Side-chain replacements in a minibinder against a DUF4145 domain-containing protein

The target was a bacterial DUF4145 domain-containing protein.

Target sequence: MDLSPEFKSGRFQCPHCKIASQQTWFDVDSSSEAANKILSHVFYDYRTKIKDYQQNAISAFISELELANERHMPEFVPDGFSVATCSTCSEISLWVNEKIVFPKQTAVAPPNEDMEQDIRDLYTEASTIVIDSPKGATALLRLALQLLLKQLGKSGKNINNDIKELVSEGLSPKIQKALDLLRVVGNNAVHPGQIDLEDGRDIALKLFHVLNFIADEMISKPKELDLLYADVVPEETQKHINERDGK

Starting binder sequence: SALEEFKRRLTKYLIPYVYEQIDKILEEDDDGDEEAFISGLKELYFEVVRIIYITYIRFFLYVILRR

Here is the predicted structure of the unmutated complex.
Amino acid sequence: MDLSPEFKSGRFQCPHCKIASQQTWFDVDSSSEAANKILSHVFYDYRTKIKDYQQNAISAFISELELANERHMPEFVPDGFSVATCSTCSEISLWVNEKIVFPKQTAVAPPNEDMEQDIRDLYTEASTIVIDSPKGATALLRLALQLLLKQLGKSGKNINNDIKELVSEGLSPKIQKALDLLRVVGNNAVHPGQIDLEDGRDIALKLFHVLNFIADEMISKPKELDLLYADVVPEETQKHINERDGK
Amino acid sequence: SALEEFKRRLTKYLIPYVYEQIDKILEEDDDGDEEAFISGLKELYFEVVRIIYITYIRFFLYVILRR
Repeated sequence: MDLSPEFKSGRFQCPHCKIASQQTWFDVDSSSEAANKILSHVFYDYRTKIKDYQQNAISAFISELELANERHMPEFVPDGFSVATCSTCSEISLWVNEKIVFPKQTAVAPPNEDMEQDIRDLYTEASTIVIDSPKGATALLRLALQLLLKQLGKSGKNINNDIKELVSEGLSPKIQKALDLLRVVGNNAVHPGQIDLEDGRDIALKLFHVLNFIADEMISKPKELDLLYADVVPEETQKHINERDGK
Repeated sequence: SALEEFKRRLTKYLIPYVYEQIDKILEEDDDGDEEAFISGLKELYFEVVRIIYITYIRFFLYVILRR
């Protein structure tokens, strides 16, 4: 079952709190239903004060409402806006023409959790603006990459040289080629301000993957191996191994 | 919540407005002009829909923009 946000679904993963939650919809149809209930309530108060032909006209009007307003409603009421309210956090999402427009959706994977907070913040900011400002997203991701290289003990000032060092330490050399093809490093490198809209979008989307790949290979996988080793080898035995190996 | 404040403002302002408009429609009704009466009802209905829909969307957009 796909829990991604879906127009008019009664349950999906909330784009604010990320919990799969019941969603209550408000749109022109629910506004029409509310108007009908209000008018029906008010007309009930007048039921003893109206003439027979007025009663008949009201009944015919109500019948028309029940049958038909989809075709006529756009002539009198703008439509295309819908609001879903999350039952868990009470935040809303705004939908225009069946597409969510607030909060902004991204197809970008979340940042690797082992990245330092400032890196994750830049990554997340880039993910929220990439559709509207690809140049801005690319600039944020270049900065995030520099900070990630710094987290890995590299200079953070020369991406090309820092990546070469990581390749010598086991990172796939294809990452170097990918950054060159994305025009981040090497002879084809460009400043973010020189990138056109479509190029910037493509560069930014692939940089998200590159950042996560580097963090996975150089931080997360080594950390998982260290934790596995600690779980398998008792601390007393680890001391003996380290002393034997010159540690 | 924003929804509860929206409901409160609707109750305070919209419902009295509807009563006032119906009084006006009944007072202005000509002897047996059913088409004019129905037209008045239709106008009021669509106005009420418009008020509910647009006011709700505008209110929430205001809340979003103030963040």

All structures and outcomes were predicted rather than measured, and real binding may differ.

1. The first round made the replacement Y56V in the binder's second helix, where the tyrosine lay against target F26 and V83. The predicted result was a large impairment of binding relative to the reference, the best design so far and here the starting sequence. The valine touched target V28 instead, and binder Y45 lost its hydrogen bond to target S32. A short, branched side chain probably could not cover the nonpolar surface reached by the ring.

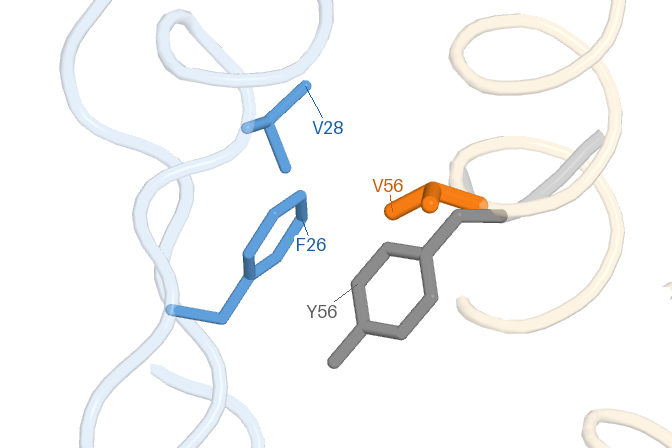
Y56V near target F26 and V28, with the old binder superimposed on the new pose, the old side chain gray, the new one orange and target residues blue. Here and below, any dashes link polar atoms that lie close in one sampled model; the description keeps to bonds found in a majority of the models.

2. Y45E replaced a second-helix tyrosine that hydrogen-bonded to target S32 and contacted A35, L39, F61 and L65. Versus the reference, the variant was predicted to be the weaker binder. Glutamate kept target L39, F61 and L65 but lost S32 and A35, and placing its charge among nonpolar groups was probably costly.

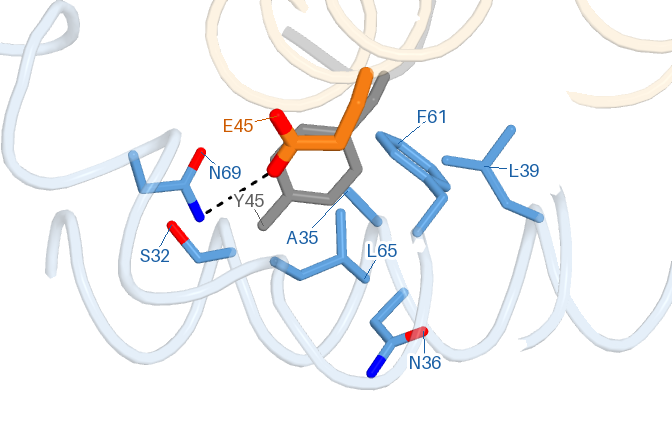
Y45E with target S32, A35, N36, L39, F61, L65 and N69.

3. D30K reversed the charge of a binder loop residue that only grazed target Y53. With it in place, the binder matched the reference in predicted binding. The lysine found no lasting partner, suggesting that charge mattered little here.

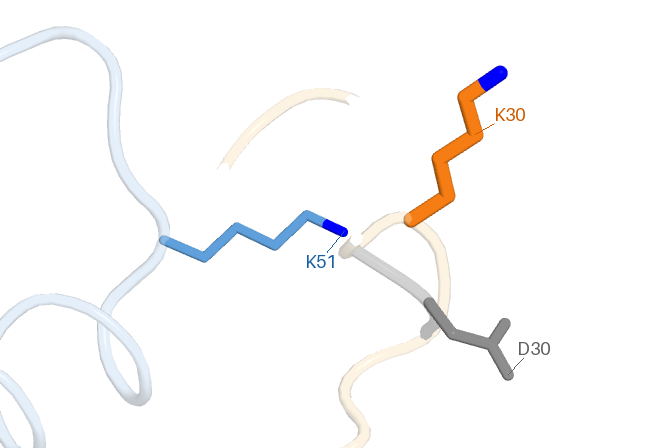
D30K with target K51.

4. The binder was changed by L41N, at a second-helix leucine nestled against target F43, I58 and F61. Modelled binding was impaired. Asparagine retained only F61, and the pose shifted: the binder's N-terminus met target T24 and F26, while binder I22 left target V42 and F43. The leucine had apparently anchored the helix in a hydrophobic patch ill suited to a polar amide.

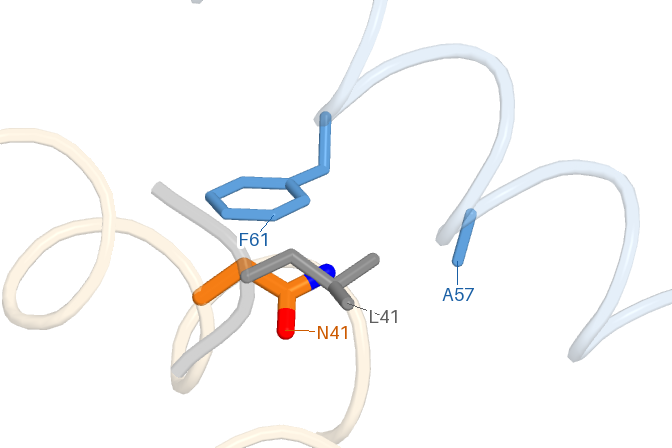
L41N near target A57 and F61, with the old binder superimposed on the new pose.

5. I54L altered a second-helix residue resting on target P78. The variant was expected to bind about as well as the reference. Leucine only brushed P78, and binder Y53 lost its contact with that proline, so close packing there seemed dispensable.

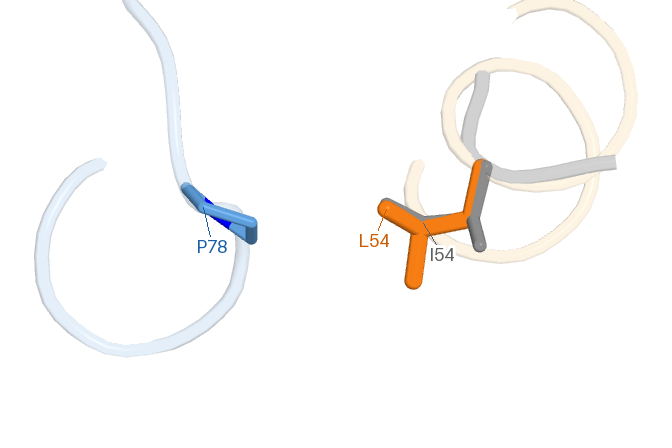
I54L with target P78.

6. R50P replaced a second-helix arginine that hydrogen-bonded to the backbone of target F76 and touched V77. With proline in place, the binder fell far short of the reference in the prediction. The V77 contact survived, but the hydrogen bond disappeared, as did that between binder Y45 and target S32. Proline lacks a backbone amide hydrogen and probably distorted the helix, disturbing its neighbours.

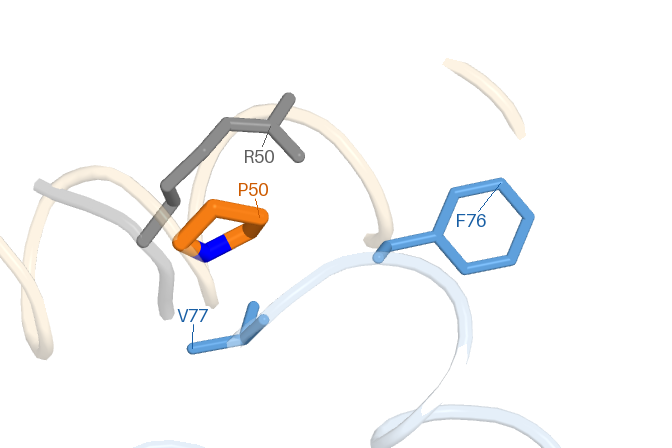
R50P with target F76 and V77.

7. Y56T put threonine in place of the binder tyrosine that contacted target F26 and V83. What followed was an impairment of computed binding. Like valine, threonine touched target V28 instead, and the hydrogen bond from binder Y45 to target S32 was again lost. Both a polar and a nonpolar small residue had fared poorly, pointing to a need for the ring's size and reach.

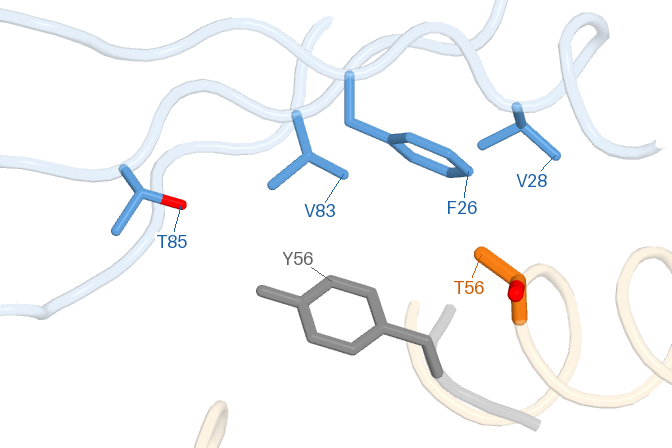
Y56T with target F26, V28, V83 and T85.

8. D29E lengthened a binder loop aspartate that hydrogen-bonded to target Y53 and Q54. Against the reference, the variant was predicted to be about an equally good binder. Glutamate lost both bonds and merely skimmed Q54, while binder Y53 gained a hydrogen bond to the backbone of target G80. Either that gain compensated or the loop bonds contributed little.

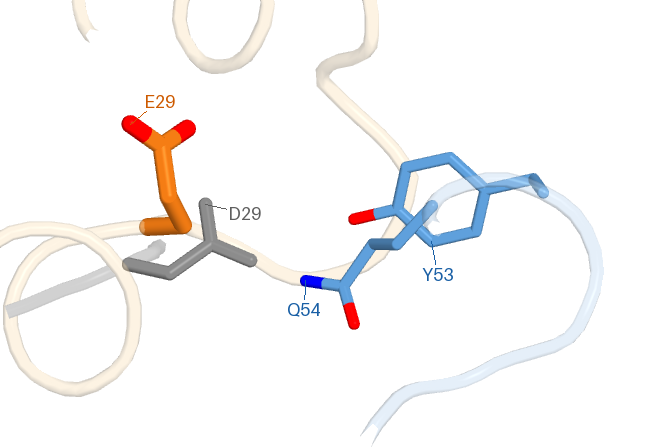
D29E with target Y53 and Q54.

9. D30E extended the binder loop residue that lightly touched target Y53, preserving its charge. The resulting binder was level with the reference in modelled binding. Glutamate, like lysine, made no stable contact, consistent with a position facing mostly solvent.

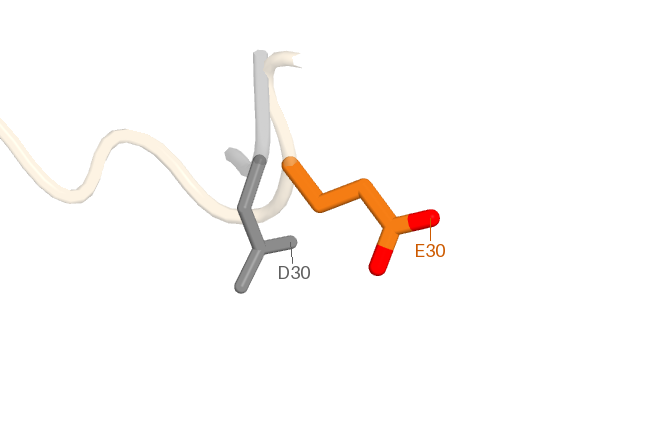
D30E, with no target residue near enough to be drawn.

10. The binder was changed by L61R, late in the second helix, where leucine made marginal contact with target L94. Predicted binding suffered. Arginine had no persistent partner, and so small a change in contacts did not explain the result, although a charge may have been unfavorable beside this nonpolar surface.

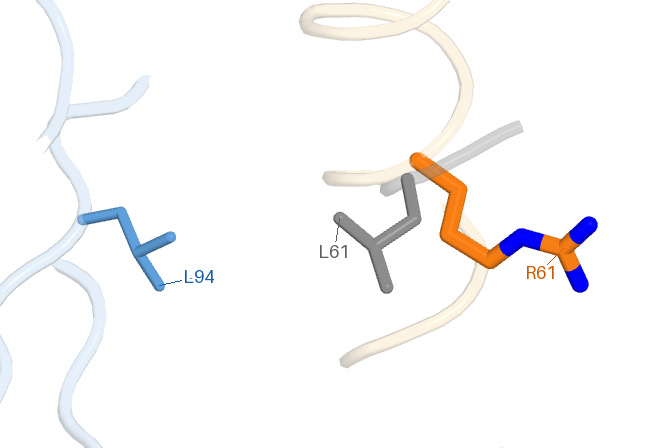
L61R with target L94.

11. I22M replaced a first-helix isoleucine lying against target V42, F43 and Y46. Versus the reference, the variant was predicted to be the stronger binder, and it became the new reference. Methionine kept the same partners, while packing was lost between binder D23 and target Y46, and between binder Y53 and I54 and target P78. These contacts did not account for the gain; the flexible, unbranched chain may simply have fitted the aromatic patch better.

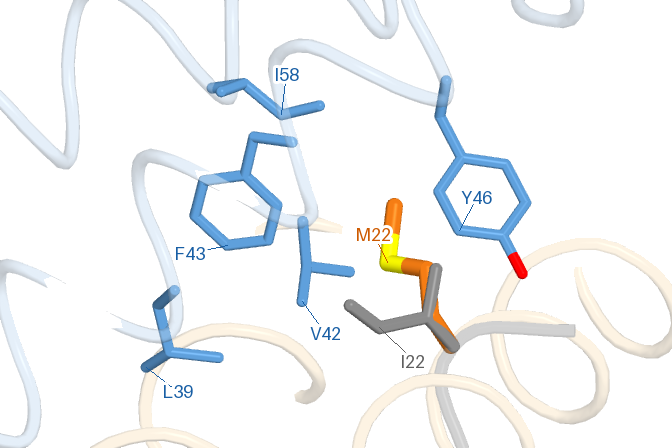
I22M with target L39, V42, F43, Y46 and I58.

12. D33T, made on the I22M design, altered a loop aspartate at the fringe of target Y53. With it in place, the binder roughly equalled the reference in computed binding, and the replacement was not kept. Threonine made the same glancing contact, so the negative charge appeared unimportant.

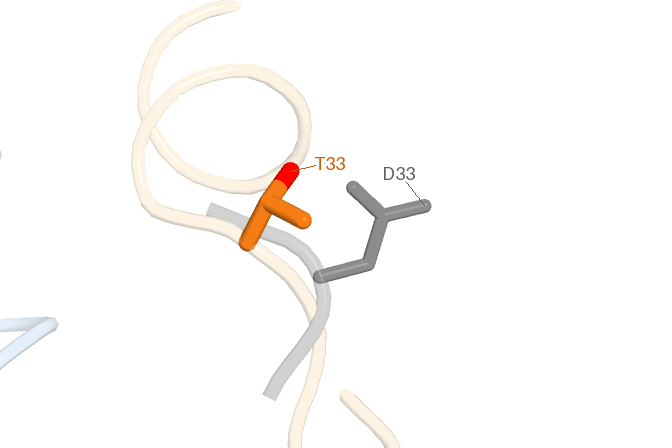
D33T, with no target residue near enough to be drawn.

13. V18A shortened a first-helix valine that contacted target V42. The predicted consequence was enhanced binding, and V18A joined I22M in the reference. Alanine only skirted target I38, L39 and V42, but binder L14 now reached I38, and binder Y53 and I57 met target F26, although binder Y56 left target V83. Removing bulk may have let the helices settle more favorably on the target.

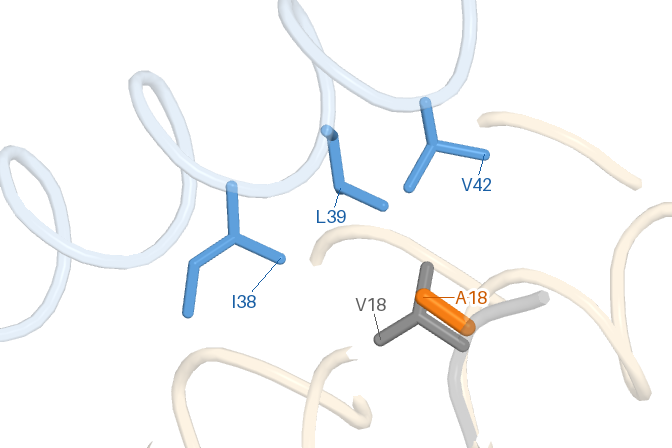
V18A with target I38, L39 and V42.

14. R67S replaced the binder's C-terminal arginine, which in the reference formed a salt bridge with target E91. The variant was expected to be the weaker binder. Serine held no contact, and binder Y53, I57 and F60 all lost target F26, though binder M22 and Y56 regained target V42 and V83, respectively. The charge pair had plausibly tethered this end of the binder.

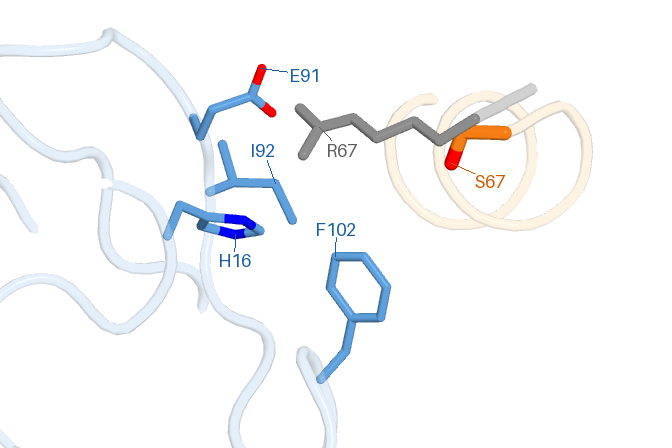
R67S with target H16, E91, I92 and F102.

15. I64F enlarged a second-helix isoleucine seated on target strand residues I92, L94 and F102. With phenylalanine in place, the binder underperformed the reference in the prediction. The ring kept only F102; binder F60 also left target F26, and the salt bridge from binder D31 to target K51 was lost. The site seemed to suit a compact aliphatic group better than a rigid ring.

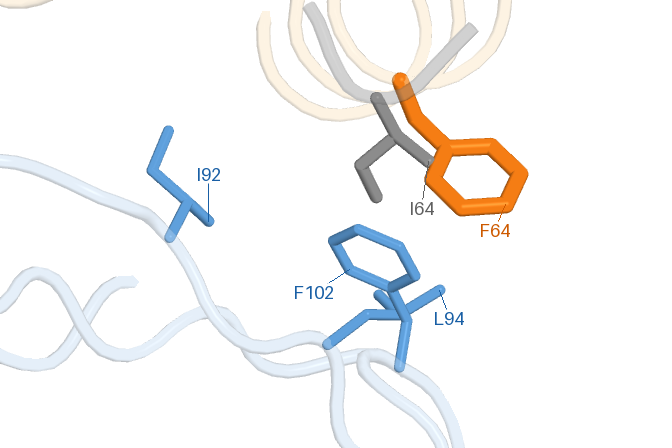
I64F with target I92, L94 and F102.

16. The binder was changed by K42F, at a second-helix lysine that leaned on target F61. Modelled binding was enhanced, and the replacement was kept. Phenylalanine retained F61 and added target E64, L65 and A68, while binder L41 gained target A57 and binder F37 lost target I58. The ring probably covered a largely nonpolar stretch of target helix that lysine had left open.

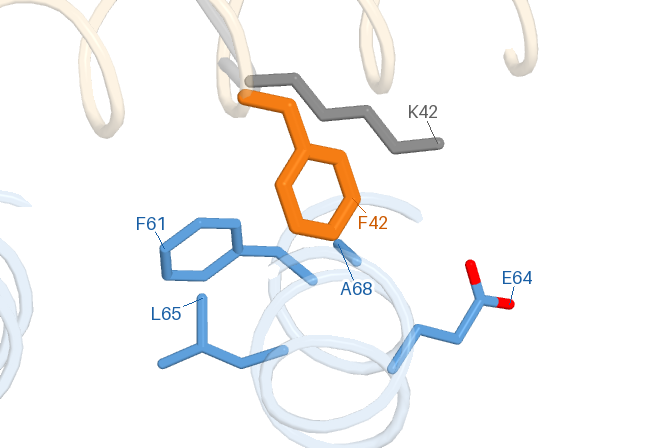
K42F with target F61, E64, L65 and A68.

The best design overall combined V18A, I22M and K42F. It was predicted to bind far better than the starting design, and its interface was modelled with confidence.

Final binder sequence: SALEEFKRRLTKYLIPYAYEQMDKILEEDDDGDEEAFISGLFELYFEVVRIIYITYIRFFLYVILRR

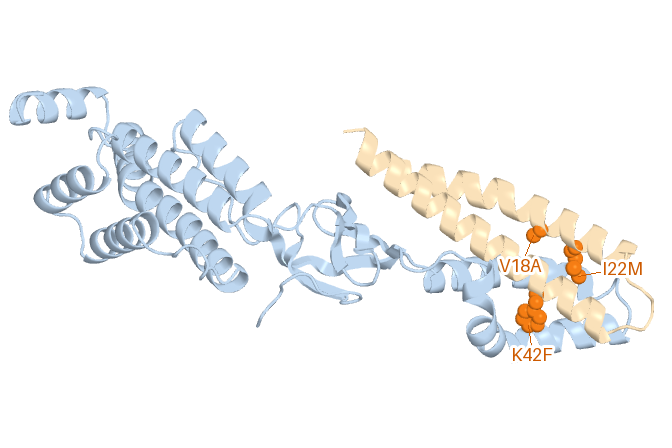
The whole final complex, with the target pale blue, the binder pale orange and the side chains changed by V18A, I22M and K42F as orange spheres.

The predictions favored a mainly hydrophobic binder face spanning the target's helices and strands. On the helical side, they favored leucine at binder position 41 against target F43, I58 and F61, phenylalanine at 42, and a tyrosine at 45 that combined packing with a hydrogen bond to target S32. In the binder's first helix, they preferred flexible methionine at 22 and small alanine at 18. Toward the strands, they favored an aromatic ring at binder position 56 against target F26, aliphatic residues at 61 and 64, and an arginine at 67 able to reach target E91.

Binder positions 29, 30, 33 and 54 tolerated the replacements tried, without predicted benefit. The predictions argued against polar or charged replacements at 41, 45 and 61, small residues at 56, a bulky ring at 64, loss of the terminal arginine, and proline within the second helix.